Q: The target is a pyridoxamine 5'-phosphate oxidase family protein from Streptomyces.

Target sequence: MYQNGAFRALDRQESLRLLAKAPVGRVVYTRQALPAVLPVNFSLDTDTSVLLCTSPDSDLVRAIDGGVVAFEADEFHAATRSGWSVVVTGRAAVVTDQAEHERLSRDGPTSWMPLPGAVFVRIESEIVTGRELDGARGYP

Starting nanobody, numbered sequentially: QVQLQESGGGLVQPGGSLRLSCAASGDISGYDELGWYRQSPGKQRELVATIIKRNFKLHVYSVKGRFTISRENAKNAWYLQMNSLKPEDTGVYYCHAEKSIFISSWGQGTQVTVSS

Folding the sequences together gives this model.
Amino acid sequence: MYQNGAFRALDRQESLRLLAKAPVGRVVYTRQALPAVLPVNFSLDTDTSVLLCTSPDSDLVRAIDGGVVAFEADEFHAATRSGWSVVVTGRAAVVTDQAEHERLSRDGPTSWMPLPGAVFVRIESEIVTGRELDGARGYP
Amino acid sequence: QVQLQESGGGLVQPGGSLRLSCAASGDISGYDELGWYRQSPGKQRELVATIIKRNFKLHVYSVKGRFTISRENAKNAWYLQMNSLKPEDTGVYYCHAEKSIFISSWGQGTQVTVSS
């Protein structure tokens, strides 16, 4: 039993479960040899990937060339200084298959702002790392 | 807080199928998570499958490819289709609904027995 702000490592299943509840996350990628961070709306497609909906003109779309990115989401409760964070690390690519694009247009993430000609970016959840701080989750 | 009732459990031979249903007493469309748990004899209750938010479905490794969770908001219900059942799937299955970290409900449980 962990207490008093101790970190607890989360397994993959619990990490993905928590990630799925977050409304926004951040993609971390390389742009012109420098780290870049982009807050985005997202969803999980399966237990294997994170999906973003973004503008075809975004710097993320231009920077992606099958490279590895990180994706992070978290939730903290300020009064208790407790919460969780999850990082997904994996290859990212623009979804180009037309059948997948149509499915994601129906069932996938939507931007909070209108995005004419929106594209989907898929990040494979190759490495999933989750941490929970002083959390009540999983206690009887 | 909604009240939940499971149905569809029973005795089935290995390789068989069952469909569990969870009926809620009220609107579930705003719930964060709708799930199924099971408790095998001598073990703790464990997650089987869950729907998070609108459409993210998570199935634990031991049932992935054999079980499918689904929901029907118009009926305030969700389901677990269980195919290719094995003796180790035997247990009491509970539905669970979480509106928030502070508001959740459990069903009473339905027995699933897989034996030859």

A: All structures and binding effects here are predicted from computer models, not measured.

Q: Does the nanobody bind more tightly or more loosely with valine in place of Ile52 and tyrosine in place of Leu58?

A: More loosely, by prediction. Neither this CDR2 mutant nor the starting design settles into a reliable pose, so contacts cannot explain why.

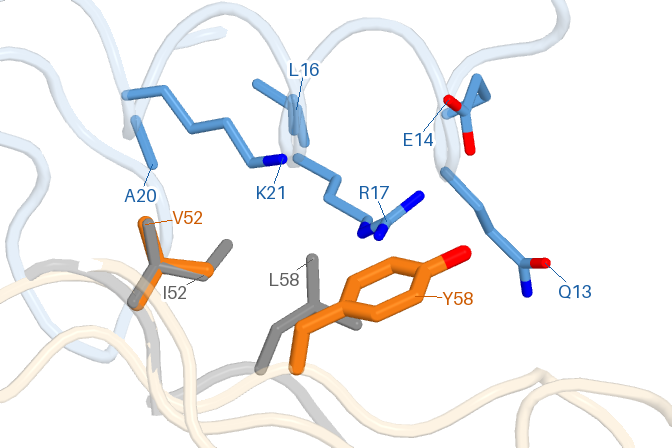
Valine at 52 and tyrosine at 58 near target Gln13, Arg17 and Ala20, with old side chains gray, new ones orange and target residues blue. Only one of the repeated predictions is pictured each time, with dashes for its possible hydrogen bonds; the description keeps to bonds found in a majority of the models.

Q: Is aspartate in place of Glu33, with arginine in place of Lys53, better, worse or the same?

A: Worse, in the model. These CDR1 and CDR2 edits preserve charge, and the pose stays uncertain.

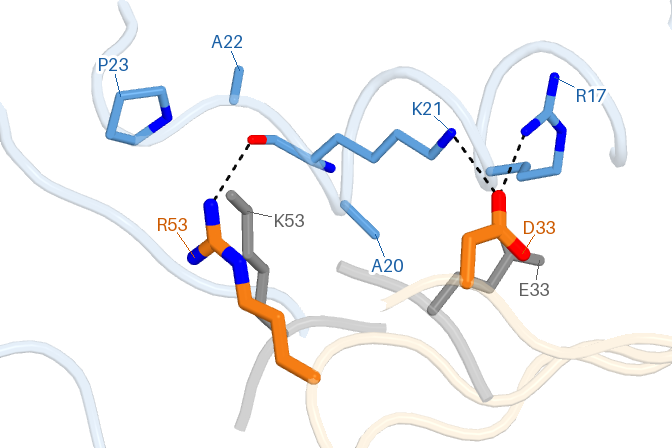
Aspartate at 33 and arginine at 53 near target Arg17 and Lys21.

Q: Do aspartates in place of Glu33, Glu98 and Ser100, plus valine in place of Ile52, make the binder less effective?

A: Yes, predicted binding weakens. The edits span all three CDRs, but there is no trustworthy pose to interpret.

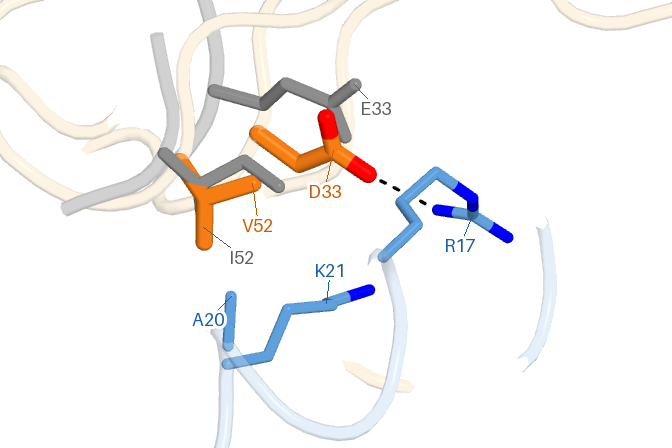
Valine at 52 and aspartate at 33 near target Arg17, Ala20 and Lys21.

Q: Is glycine in place of Asn55, with arginine in place of Phe56, an improvement or a regression?

A: A predicted regression. CDR2 trades a ring for a charge and still finds no dependable placement. The starting design remains the parent sequence.

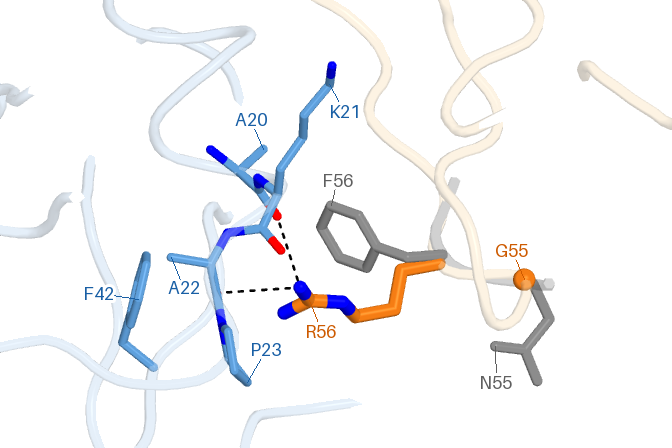
Glycine at 55 and arginine at 56 near target Ala20 and Phe42, with the old binder overlaid on the new pose.

Q: Where does aspartate in place of Glu33, with tyrosine in place of His59, stand?

A: Far ahead in predicted binding, and it becomes the parent sequence. A credible pose appears: Asp33 forms salt bridges with Arg17 and Lys21 on a target helix, and Tyr59 makes a backbone hydrogen bond to target Gln13. An acid suits that basic patch, but Asp33 also appears in earlier losing mutants, so neither edit earns sole credit.

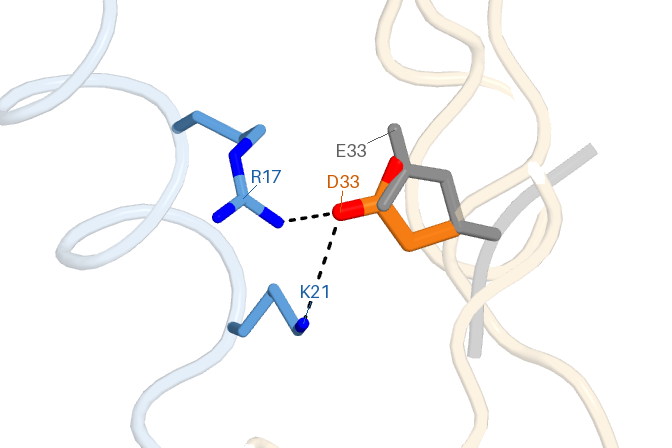
Aspartate at 33 with target Arg17 and Lys21.

Q: Is binding tighter or looser with glutamate in place of Asp33 and methionine in place of Leu58?

A: Looser, as modelled. Glu33 keeps the salt bridges, and Met58 adds target Gln13 to leucine's contacts with Leu16 and Arg17. However, binder Tyr37 and Glu98 lose their bonds to target Arg17, and binder Leu47 leaves Gln13. The longer side chains may disturb the fit.

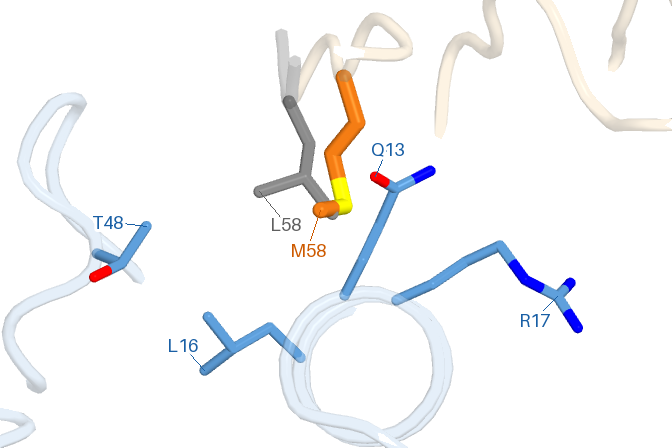
Methionine at 58 with target Gln13, Leu16 and Arg17.

Q: Is tryptophan in place of Leu34, with methionine in place of Phe102, better or worse?

A: Better, by prediction, and both are carried forward. Position 34 in CDR1 has no lasting target contact either way. In CDR3, Met102 rests on target Thr80, whereas phenylalanine lay against His77 and Ser82. Binder Asp32 gains a salt bridge to target Lys21, so the benefit could be indirect.

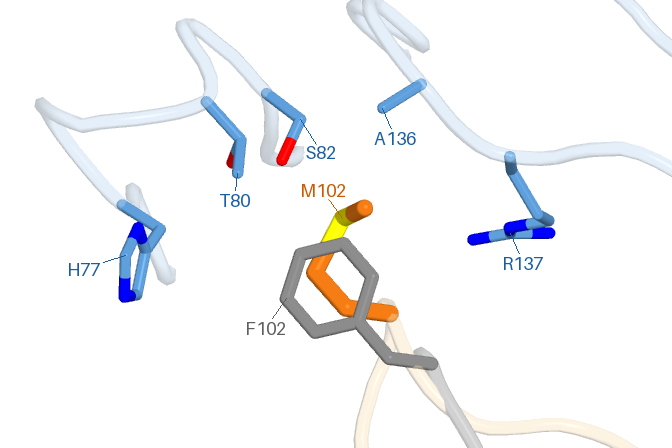
Methionine at 102 near target His77, Thr80 and Ser82.

Q: Do tyrosine in place of Phe56 and phenylalanine in place of Tyr59 make it less effective?

A: No, it is predicted to be about equally effective, and the parent sequence stays. Either ring at 56 lies against target Ala20 and Leu44, and the backbone bond from 59 to target Gln13 persists. Neither hydroxyl seems important.

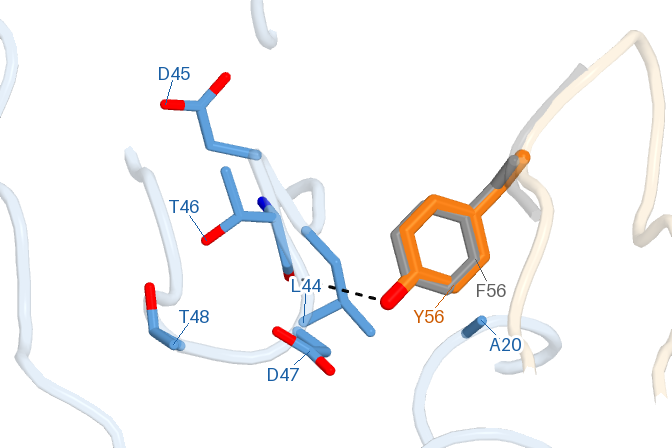
Tyrosine at 56 with target Ala20 and Leu44.

Q: Is isoleucine in place of Leu58, with glutamine in place of Glu98, an improvement or a regression?

A: A large predicted regression. In the parent sequence, Leu58 covers target Gln13, Leu16 and Arg17, while Glu98 pairs with Arg17 and Lys21. The mutant has no reliable pose. Altered branching, lost charge or both could be responsible.

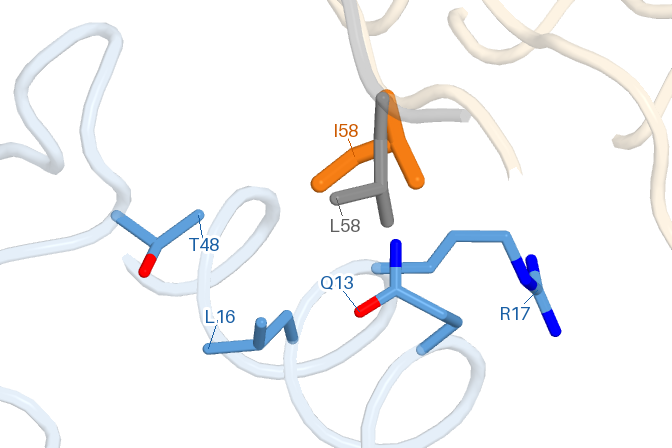
Isoleucine at 58 near target Gln13, Leu16 and Arg17.

Q: Where does serine in place of Phe56, with phenylalanine in place of Met102, stand?

A: Far behind, in the model. Small, polar Ser56 gives up target Ala20 and Leu44, while Phe102 moves from target Thr80 to His77 and Ser82. Binder Leu58 and Tyr59 lose target Gln13, and new contacts from binder Val60 and Lys64 evidently do not compensate. Uncovering the hydrophobic patch is a plausible cost.

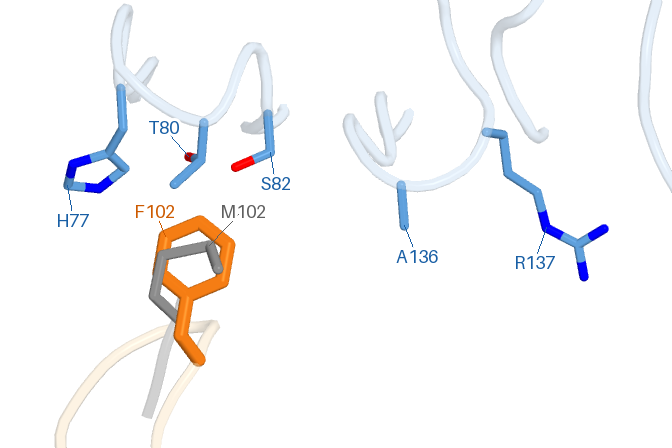
Phenylalanine at 102 near target His77, Thr80 and Ser82.

Q: Is binding tighter or looser with serine in place of Lys53, phenylalanine in place of Tyr59, aspartate in place of Glu98 and tyrosine in place of Ile101?

A: Much looser, by prediction. Ser53 loses lysine's packing on target Lys21 and its hydrogen bond to that backbone. Tyr101 touches target His77 instead of isoleucine's Gly83, Trp84 and Glu132. Phe59 and Asp98 preserve their contacts, so suspicion falls on 53 and 101.

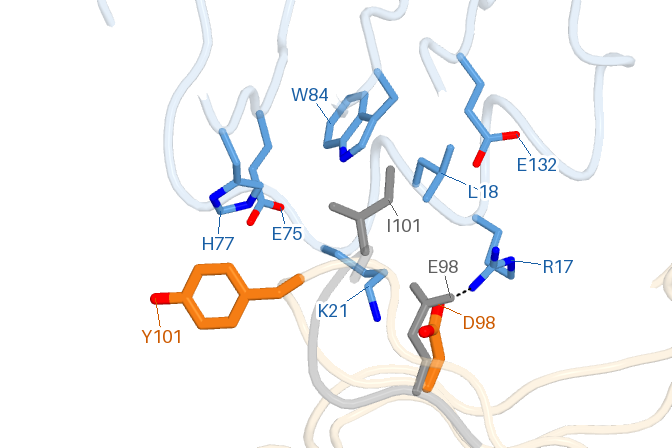
Tyrosine at 101 and aspartate at 98 near target Arg17, Lys21, His77 and Trp84.

Q: Is it better or worse with arginine in place of Gly30, leucine in place of Phe56, asparagine in place of Ser100 and phenylalanine in place of Met102?

A: Better, as computed, making this the parent sequence. Leu56 keeps target Leu44 but releases Ala20, Phe102 spans target His77 and Thr80, and Asn100 grazes target Glu75. Arg30 makes no stable contact. Binder Ile101 gains target Ser82, while binder Asp32 still touches Lys21 without its salt bridge. No single edit can be credited, but Phe102's presence here suggests that Ser56 drove the earlier loss.

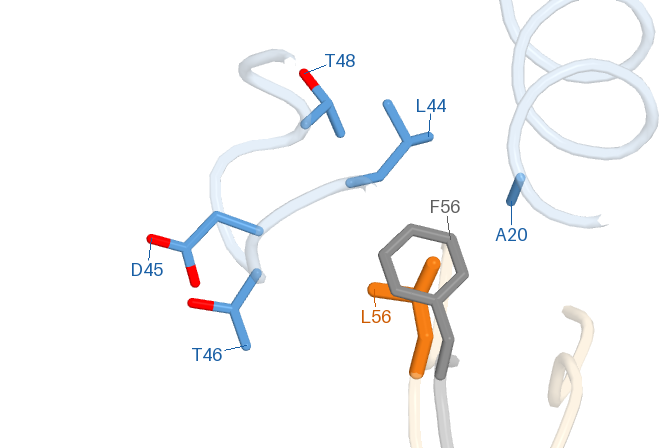
Leucine at 56 near target Ala20 and Leu44.

Q: Do leucine in place of Lys53 and tyrosine in place of Phe102 make it less effective?

A: Yes, far less in the prediction. Leu53 shifts from target Lys21 to Ala20, and Tyr102 hydrogen-bonds to target His77 but leaves Thr80. Binder Asp32 and Asp33 stop packing against target Lys21, and binder Leu58 leaves Arg17. Despite new contacts elsewhere, the hold on the helix appears to loosen.

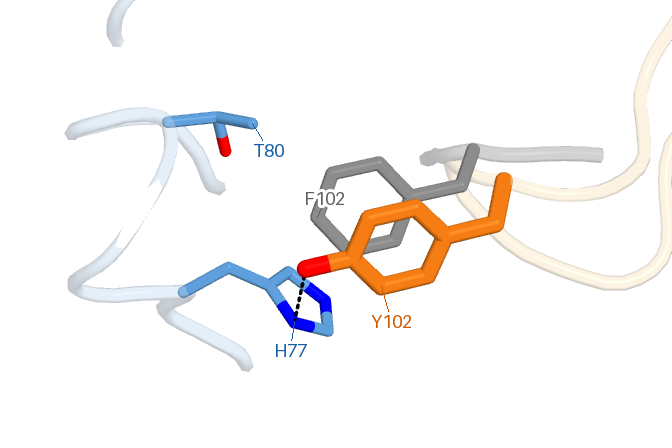
Tyrosine at 102 near target His77 and Thr80.

Q: Is arginine in place of Leu58, with glycine in place of Glu98, an improvement or a regression?

A: A large regression, as modelled. No dependable pose remains. Arginine would bring positive charge to leucine's spot on target Leu16 and Arg17, while glycine removes salt bridges to target Arg17, Lys21 and Arg137. Either could hurt.

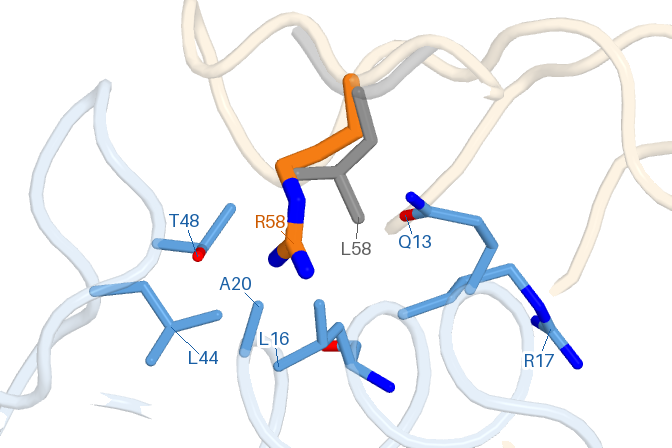
Arginine at 58 near target Leu16 and Arg17, overlaid on the earlier design's pose.

Q: Where does alanine in place of Ile52, with isoleucine in place of Leu56, stand?

A: Far behind in predicted binding. Ala52 keeps target Ala20 but no longer reaches Arg17, and Ile56 trades target Leu44 for Ala20 and Ser43. The pose shifts, breaking binder Asp33's salt bridge to target Lys21 and binder Tyr37's contact with Glu14. Side-chain shape seems to matter, beyond hydrophobicity.

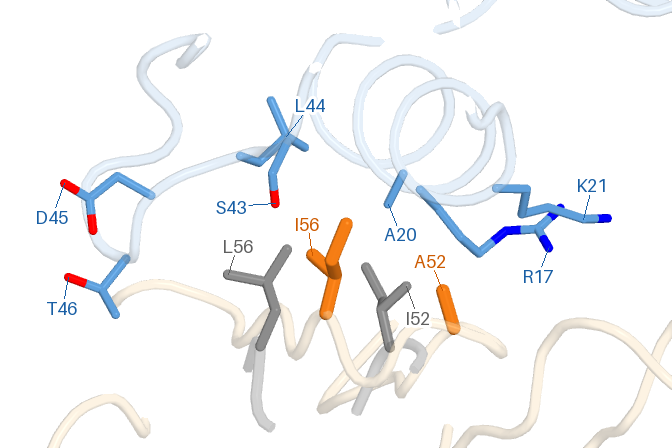
Alanine at 52 and isoleucine at 56 near target Arg17, Ala20, Ser43 and Leu44.

Q: Is binding tighter or looser with serine in place of Glu98 and leucine in place of Phe102?

A: Neither; predicted binding is about the same, so the parent sequence stays. Ser98 replaces the salt bridges with hydrogen bonds to target Arg17 and Lys21. Leu102 keeps target His77 but not Thr80, and binder Ile101 gains a backbone hydrogen bond to target Glu75. Charge at 98 thus looks dispensable here, hinting that position 58 contributed to the earlier lost poses.

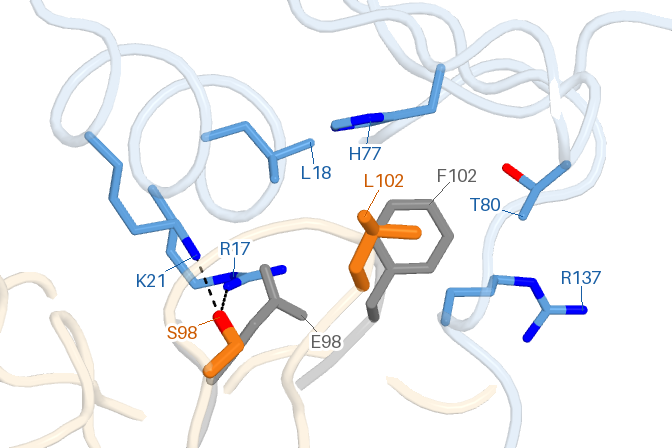
Serine at 98 and leucine at 102 near target Arg17, Lys21 and His77.

Q: Which design is best overall?

A: The one carrying Arg30, Asp33, Trp34, Leu56, Tyr59 and Asn100, with Phe102 restored. It is predicted to bind far better than the start, with a confidently modelled interface.

Final sequence: QVQLQESGGGLVQPGGSLRLSCAASGDISRYDDWGWYRQSPGKQRELVATIIKRNLKLYVYSVKGRFTISRENAKNAWYLQMNSLKPEDTGVYYCHAEKNIFISSWGQGTQVTVSS

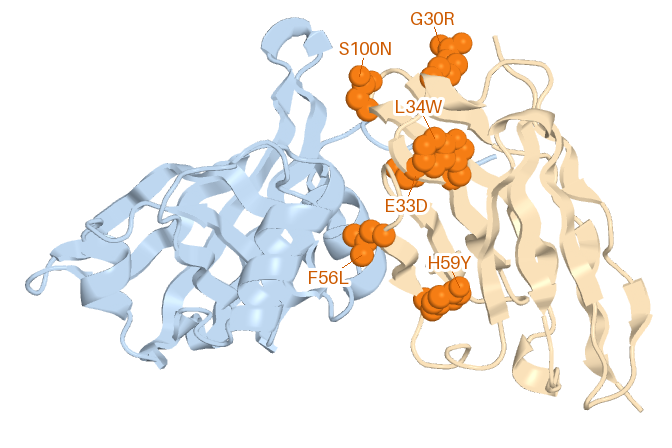
The final complex, target pale blue and binder pale orange, with side chains that differ from the start as orange spheres.

Q: What does this target want from a binder?

A: The predictions favor polar partners for the helix bearing target Arg17 and Lys21: aspartate at binder position 33, and glutamate or possibly serine at 98. Binder Lys53 lies against target Lys21, and framework Tyr37 hydrogen-bonds to target Glu14 and Arg17.

Around these, they favor well-fitting hydrophobic side chains: Ile52 on target Arg17 and Ala20, Leu58 on Leu16 and Arg17, and leucine or an aromatic ring at 56 on Leu44. In CDR3, Ile101 and a nonpolar residue at 102 cover the target's His77 region, while framework Arg45 and Trp106 meet target Tyr139.

They disfavor shrinking Ile52, replacing Lys53, Leu58 or Ile101, and putting serine or isoleucine at 56, though each warning comes from mutants with several edits.